The target is a phosphocarrier protein of the HPr family from Enterocloster, and the sequence used may be one domain of it. The binder is an antibody Fv, numbered sequentially along each of its heavy and light chains.

Target sequence: MQVVSARVTEPVGFHARPAAVAVTQAGRFKCSVELRYKDRTADMKSIIQIMKMGIPWDAQIEICCAGEDEKEAAEVIGRTMREKGLIE

Starting binder: VH: QVQLQQPGAELVKPGASVKLSCKASGYTFTDAQIHWVKQRPGRGLEWIGRINADTDYTKYNEKFKSKATLTVDKPSSTAYMQLSSLTSEDSAVYYCARTMTIGIFMFDYWGQGTTVTVSS VL: QAVVTQESALTTSPGETVTLTCRSSTGAVTDSNYANWVQEKPDHLFTGLIGGTSNRVPGVPARFSGSLIGNKAALTITGAQTEDEAIYFCALWINKLIVFGGGTKLTVL

Predicted structure:
Amino acid sequence: MQVVSARVTEPVGFHARPAAVAVTQAGRFKCSVELRYKDRTADMKSIIQIMKMGIPWDAQIEICCAGEDEKEAAEVIGRTMREKGLIE
Amino acid sequence: QVQLQQPGAELVKPGASVKLSCKASGYTFTDAQIHWVKQRPGRGLEWIGRINADTDYTKYNEKFKSKATLTVDKPSSTAYMQLSSLTSEDSAVYYCARTMTIGIFMFDYWGQGTTVTVSS
Amino acid sequence: QAVVTQESALTTSPGETVTLTCRSSTGAVTDSNYANWVQEKPDHLFTGLIGGTSNRVPGVPARFSGSLIGNKAALTITGAQTEDEAIYFCALWINKLIVFGGGTKLTVL
């Protein structure tokens, strides 16, 4: 299991466009991709689950990748989301 | 209803420090960010920085990074900005303003501002 | 360092439609800039009007609307009122910072 720890830098949190970007990146990989915030978790490949989490600006999150391509998934997802200004 | 209360005026000497307050009421303080904004005549508005009232995370405009320090006191629902090493360039009106941490990004409520006068 | 530019002054009349604009030095203004509009009246009375490009702060009159027009953020006042005479600032989210424009003085004659 590979884990990306980050802080949310989108001022709307993970809603609408930021959520869609996250889903698109997670969907590129075969492994499971789980988004964790406090004691809640979501399938990062599901926009409905992400939006239901109510993840706010400055939230401390973890992105947990588990499976065949977990190392590449964690690296690419983490880098791409940082480059797009969603996390840091 | 939502209010951000600021003292009206502060008279301070050059080289001193001042701590400005912004007391919030009418909402859950930890659901929001408090932003600080400087206004000088003819110079428009300058964003100083923000503090997340839940996490204490701060972000500063680089211009103000060595001048301003933002803090919160959660029990009193009060945000503070300390300005250090005051000069005449720091004479201005300073506002606090709120944004909620989730949903629509909007500066929905503002304090009435504190006029800081640095007199030598 | 980003610069946000607004008209310095505009004049309108009661009942007229007026549009204020907000331009970024870094490129076209988009929904990802989360444009905000705030109104300043005497004495230092600031009121939020619009956030996230087009979302009206609760309680703001319907004559105020926000949009994107020609790579700029825009505030439109449809049917201006004499009490709308004020200074209007825009603010944009740029590179994880907030940048205010210089303000537009709106005169209603």

The site is mostly loop, including target T9 to G13, H15, G54 to W57 and E88. R17 and P18 lie in a helix, and R7, D58 and A59 in strands. Binder residues are marked heavy or light, and all others belong to the target. Each design is compared with the parent, the best design up to that point. All structures and binding changes here are computational predictions, and none has been observed experimentally.

## Design 1: heavy position 50

What does heavy R50I, in CDR-H2, do?

Result: It is a far poorer predicted binder and is not kept. In the parent, heavy R50 lies against W57 and forms a salt bridge with D58, though it also sits near the like-charged R7. The variant cannot be placed confidently on the target. Isoleucine has neither arginine's reach nor its charge, which probably matter more than the repulsion.

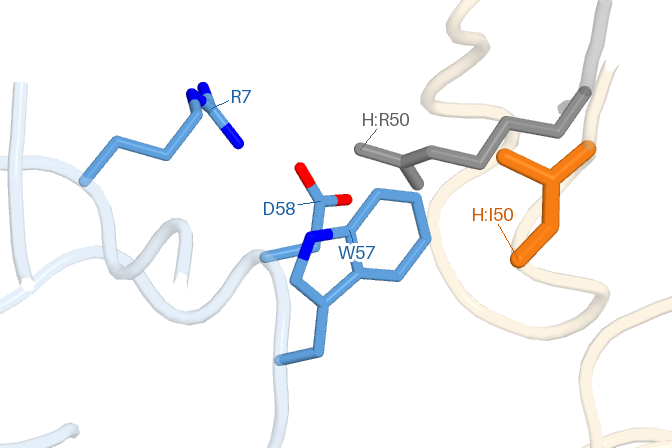
Heavy R50I near target R7, W57 and D58, with the old side chain gray, the new one orange and target residues blue. Here and below, any dashes link polar atoms that lie close in one sampled model; the description keeps to bonds found in a majority of the models.

## Design 2: heavy position 33

How does heavy Q33L, in CDR-H1, fare?

Result: It outperforms the parent in silico and is carried forward. Glutamine touches W57 and hydrogen-bonds to D58, while leucine keeps only the W57 contact. A nonpolar side chain of this size may suit the tryptophan ring well enough to outweigh the lost bond.

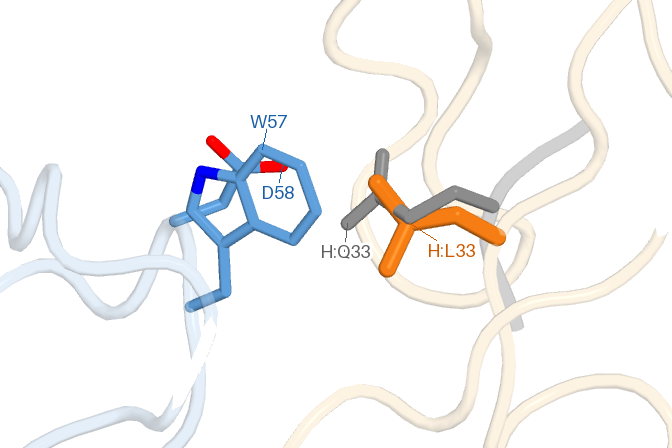
Heavy Q33L with target W57 and D58.

## Design 3: heavy position 55

What follows from heavy T55L, in CDR-H2?

Result: Predicted affinity is about the same, so the parent stays. Threonine only grazes D58, whereas leucine rests against it. Heavy K59 also gains a salt bridge with E88, and heavy R50 is no longer close to R7. These changes look favorable, and the contacts do not explain why they bring no gain.

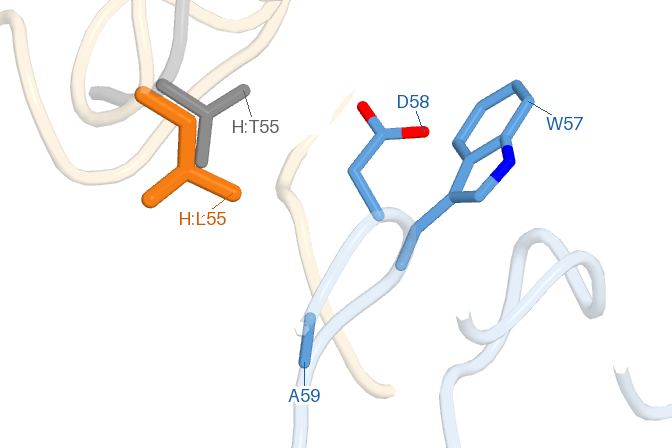
Heavy T55L with target W57, D58 and A59.

## Design 4: light position 32

Does light S32D, in CDR-L1, change predicted binding?

Result: It is level with the parent by the score and is not adopted. Serine's hydrogen bond to R17 becomes a salt bridge. The cost of stripping water from the charged groups may offset their attraction.

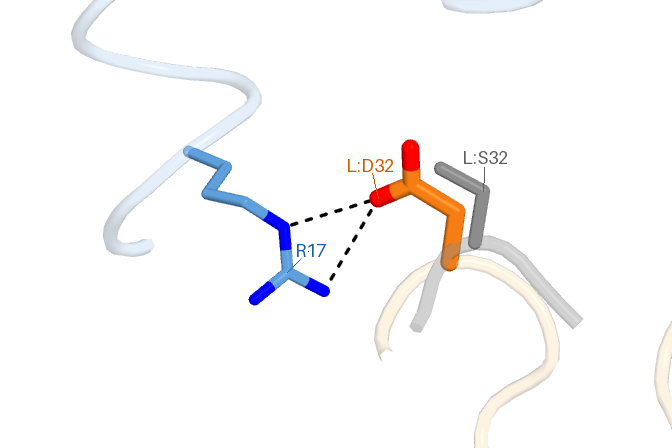
Light S32D with target R17.

## Design 5: light position 34

What happens with light Y34R, also in CDR-L1?

Result: The swap is predicted to impair binding severely and is dropped. Tyrosine hydrogen-bonds to E10 and covers P11 and V12. Arginine makes a salt bridge with E10 and still meets P11, but loses V12, while heavy H35 loses contact with W57. Charge pairing seems a poor substitute for the ring's fit against this loop.

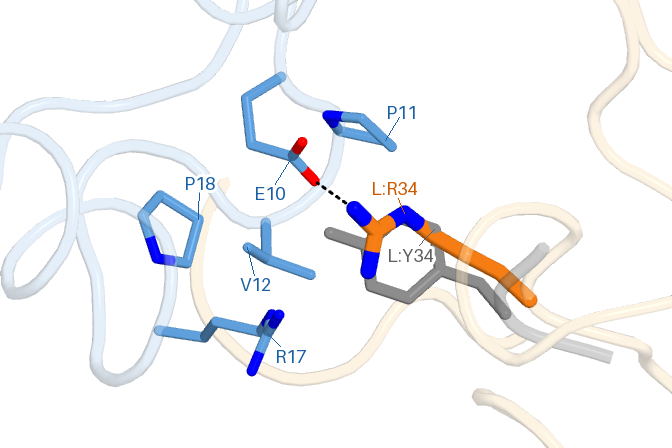
Light Y34R with target E10, P11, V12 and R17.

## Design 6: heavy position 101

What is the effect of heavy T101W, in CDR-H3?

Result: It underperforms badly in silico, and the parent stands. Heavy T101 makes a backbone-to-backbone hydrogen bond with W57. Tryptophan leans on P56 instead, and heavy N52 loses both its bond to the W57 backbone and its packing against D58. The bulky ring probably displaces the loops, which a new salt bridge from heavy K59 to E88 cannot make up for.

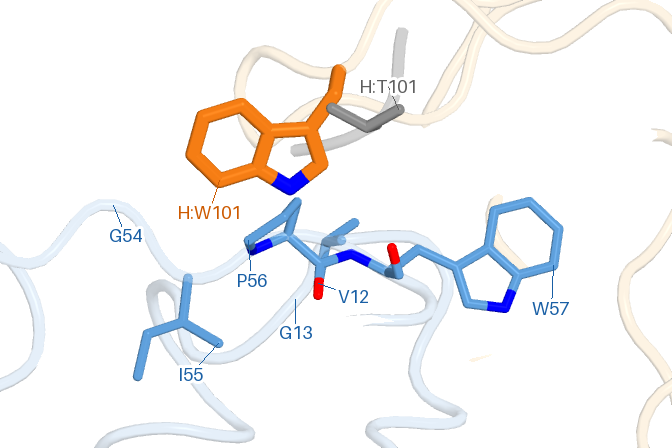
Heavy T101W with target G54, I55, P56 and W57.

## Design 7: heavy 102 and 105, light 34

How do heavy I102V and F105P, both in CDR-H3, fare together with light Y34R?

Result: The combination is far inferior by the score and is discarded. In the parent, heavy I102 lies along G54, I55 and P56, and heavy F105 touches P11 and W57. The variant has no reliable modelled pose. Both heavy swaps remove nonpolar surface, but light Y34R is already very costly alone, so their share is unknown.

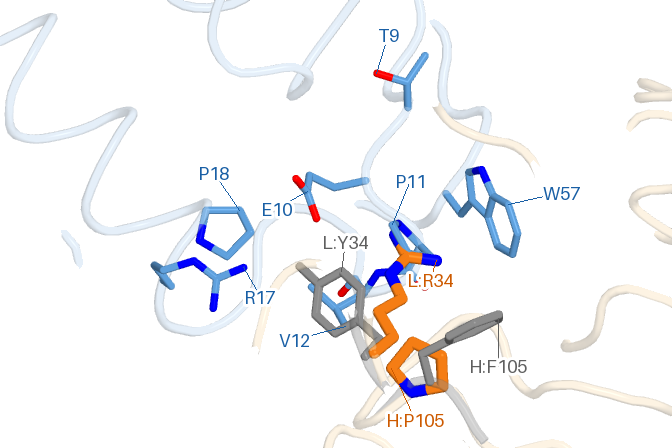
Light Y34R and heavy F105P, overlaid on the parent's pose, with target E10, P11, V12 and W57.

## Design 8: heavy 55 and 103, light 32

What comes of combining heavy T55V, heavy G103K and light S32D?

Result: This is a better predicted binder, and all three swaps enter the new parent. In CDR-H3, heavy K103 keeps glycine's backbone hydrogen bond with V12 and adds side-chain contact with H15. Heavy V55 just brushes R7 and D58, and light D32 forms a salt bridge with R17. R7 is no longer close to heavy R50, and loses its hydrogen bond to heavy Y57.

The H15 contact is a plausible contributor, and light S32D is neutral alone, but no single swap can be credited.

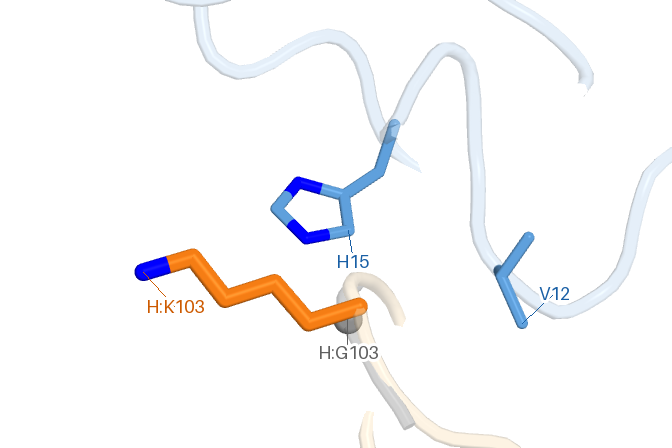
Heavy G103K with target V12 and H15.

## Design 9: heavy position 54

Where does heavy D54T, in CDR-H2, lead?

Result: Predicted affinity increases, and this design becomes the parent. Aspartate hardly reaches K38, whereas threonine sits against P56. Heavy V55 now settles onto D58 and A59, although heavy Y57 loses a hydrogen bond to E88. A small, uncharged side chain probably lets this loop lie closer to the proline and the strand beyond it.

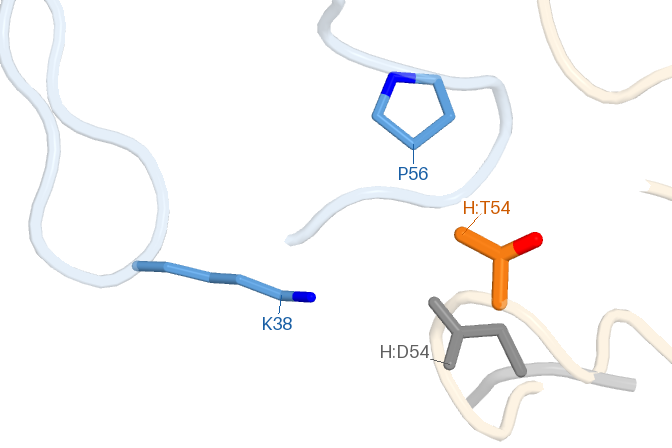
Heavy D54T with target K38 and P56.

## Design 10: heavy position 33

How does heavy L33V compare with the parent?

Result: It is a comparable predicted binder, so leucine stays. Valine still contacts W57, while heavy I102 slips away from P56. A smaller aliphatic side chain appears sufficient beside the tryptophan.

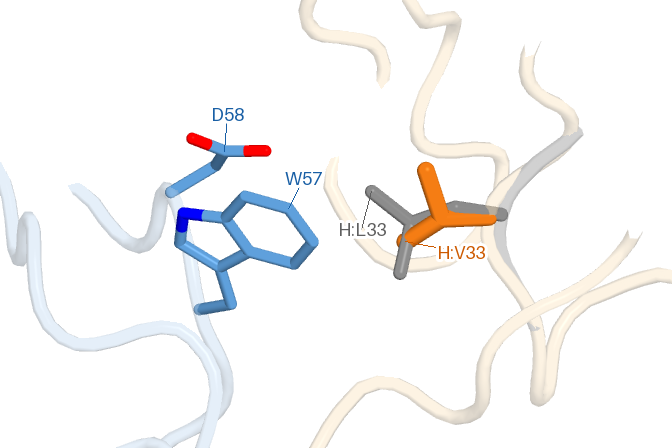
Heavy L33V with target W57 and D58.

## Design 11: heavy 33, 103 and 105

What do heavy L33I, K103R and F105V do together?

Result: Predicted affinity decreases sharply, and none of the swaps is kept. Heavy I33 and R103 reproduce the contacts of the residues they replace. Heavy V105 keeps P11 but loses phenylalanine's contact with W57, and heavy T54 leaves P56. Removing the aromatic ring is a likely cause, though that swap is not tested alone.

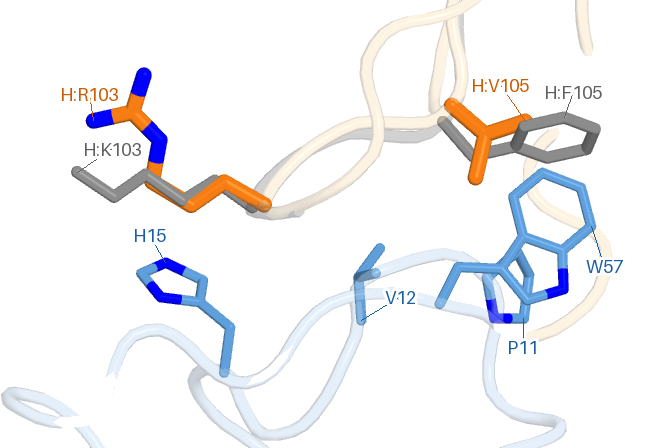
Heavy K103R and F105V with target P11, V12, H15 and W57.

## Design 12: heavy position 99

What does heavy T99M, in CDR-H3, bring?

Result: It is predicted to impair binding greatly, so the parent remains. Both threonine and methionine make only marginal contact with W57, but in the variant heavy I102 loses I55 and P56. The longer side chain may distort CDR-H3, so a residue with little target contact can still matter.

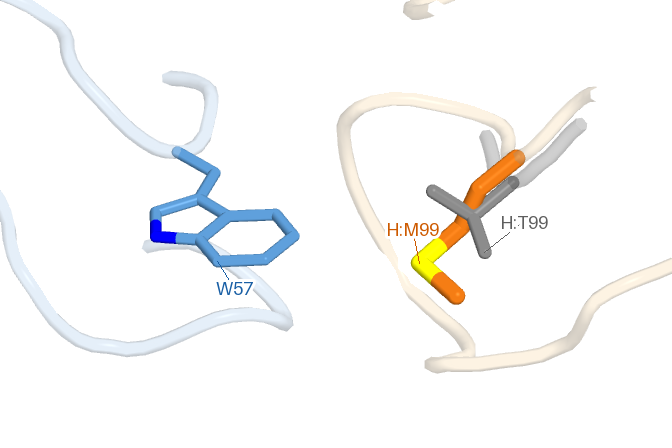
Heavy T99M with target W57.

## Design 13: heavy position 33

What happens when the swap is heavy L33F?

Result: The design is a much poorer predicted binder and is set aside. Phenylalanine still meets W57, but heavy H35 no longer does, and heavy N52 loses its bond to the W57 backbone and its packing against D58. Heavy K59 gains a salt bridge with E88, yet the ring seems to crowd out more valuable contacts.

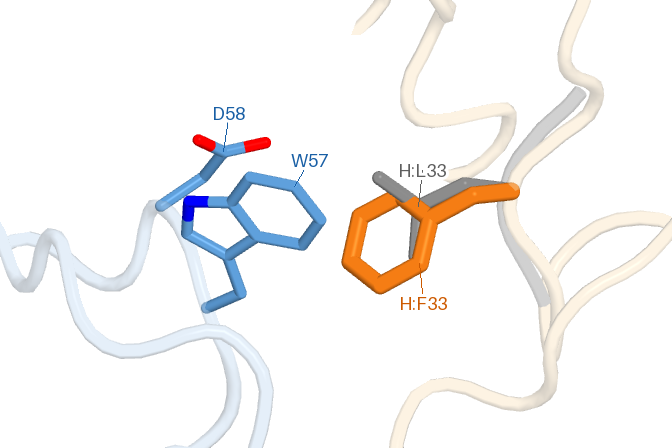
Heavy L33F with target W57 and D58.

## Design 14: heavy 103, light 32 and 34

How does heavy K103R fare alongside light D32N and Y34W?

Result: The design underperforms in silico and is not kept. Heavy R103 retains the V12 and H15 contacts, and light N32 trades the R17 salt bridge for a hydrogen bond. Light W34 still hydrogen-bonds to E10 and covers P11 and V12, but its packing shifts from E10 to R17. These modest changes do not single out a cause.

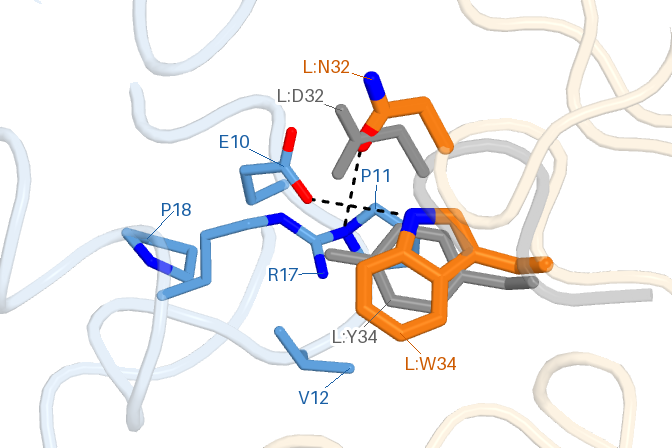
Light Y34W and D32N with target E10, P11, V12 and R17.

## Design 15: heavy position 52

What is the outcome of heavy N52W, in CDR-H2?

Result: It is markedly inferior by the score, leaving the parent in place. Asparagine hydrogen-bonds to the W57 backbone and to D58, which it also rests against. With tryptophan, no confident complex emerges. The large ring probably cannot fit here or replace the amide's bonds.

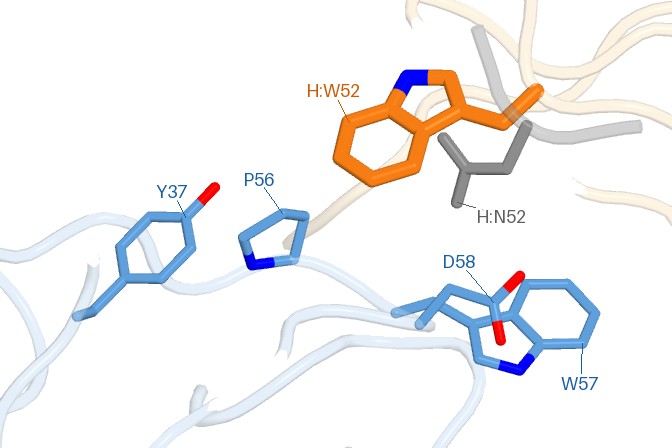
Heavy N52W with target P56, W57 and D58.

## Design 16: heavy position 33

What does heavy L33W do?

Result: Predicted affinity decreases steeply, and leucine is retained. The new ring touches W57, but heavy N52 loses its hydrogen bond and packing with D58, and heavy T54 loses P56. As with phenylalanine, extra bulk appears to push CDR-H2 out of position.

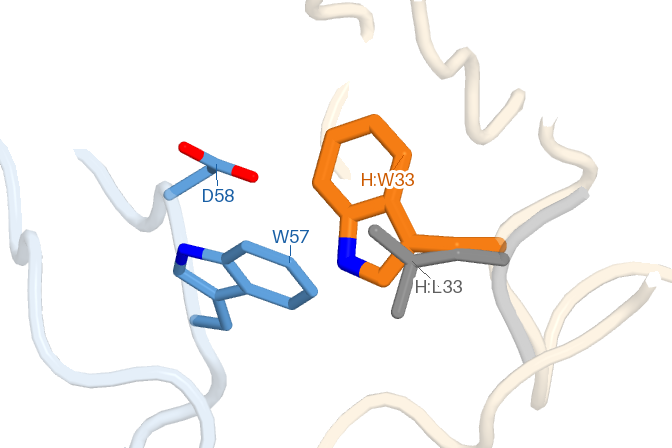
Heavy L33W with target W57 and D58.

## Design 17: light position 32

How does light D32Y perform?

Result: It matches the parent in silico, so aspartate stays. Tyrosine replaces the salt bridge to R17 with a hydrogen bond and packing against the same residue. R17 seems to accept either kind of partner.

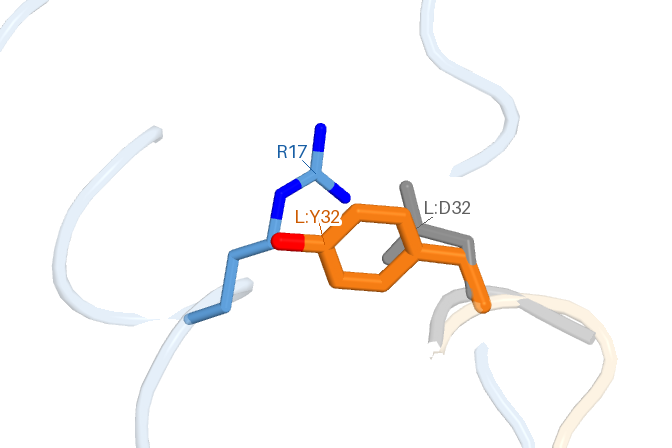
Light D32Y with target R17.

## What the target wants

The best design overall is design 9, a far better predicted binder than the start, with a confidently modelled interface. It carries heavy Q33L, D54T, T55V and G103K, and light S32D.

Final binder: VH: QVQLQQPGAELVKPGASVKLSCKASGYTFTDALIHWVKQRPGRGLEWIGRINATVDYTKYNEKFKSKATLTVDKPSSTAYMQLSSLTSEDSAVYYCARTMTIKIFMFDYWGQGTTVTVSS VL: QAVVTQESALTTSPGETVTLTCRSSTGAVTDDNYANWVQEKPDHLFTGLIGGTSNRVPGVPARFSGSLIGNKAALTITGAQTEDEAIYFCALWINKLIVFGGGTKLTVL

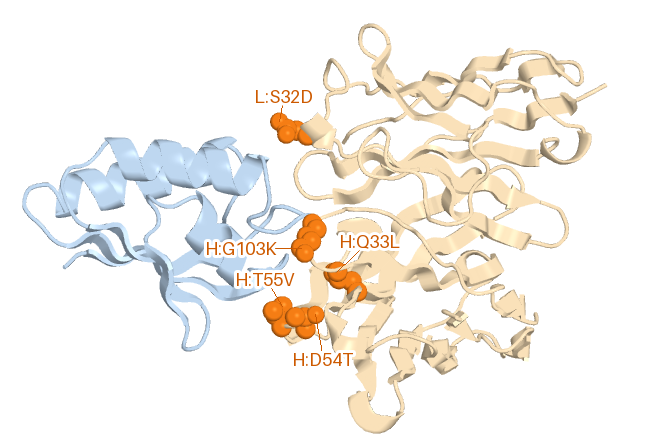
The final complex, with the target pale blue, the binder pale orange and side chains that differ from the start as orange spheres.

The predictions favor a close fit around target W57, which is surrounded by heavy L33, H35, R50 and F105 and light W93. Heavy 33 does best with a modest aliphatic side chain, leucine or valine. Heavy R50 supplies a positive charge for D58, heavy N52 a compact amide for D58 and the W57 backbone, and heavy T101 a backbone bond to W57. Small, uncharged threonine suits heavy 54 beside P56, which heavy I102 also contacts.

Along target E10 to H15, the predictions favor keeping tyrosine at light 34 and phenylalanine at heavy 105, and lysine at heavy 103, though the last two are supported only by combined swaps. Light 32 is permissive, with serine, aspartate or tyrosine able to partner R17.

The swaps to avoid, by these predictions, are aromatic rings at heavy 33, tryptophan at heavy 52 or 101, methionine at heavy 99, isoleucine at heavy 50 and arginine at light 34. An added salt bridge does not by itself improve predicted binding, and preserving the fit around W57 and D58 appears to matter more.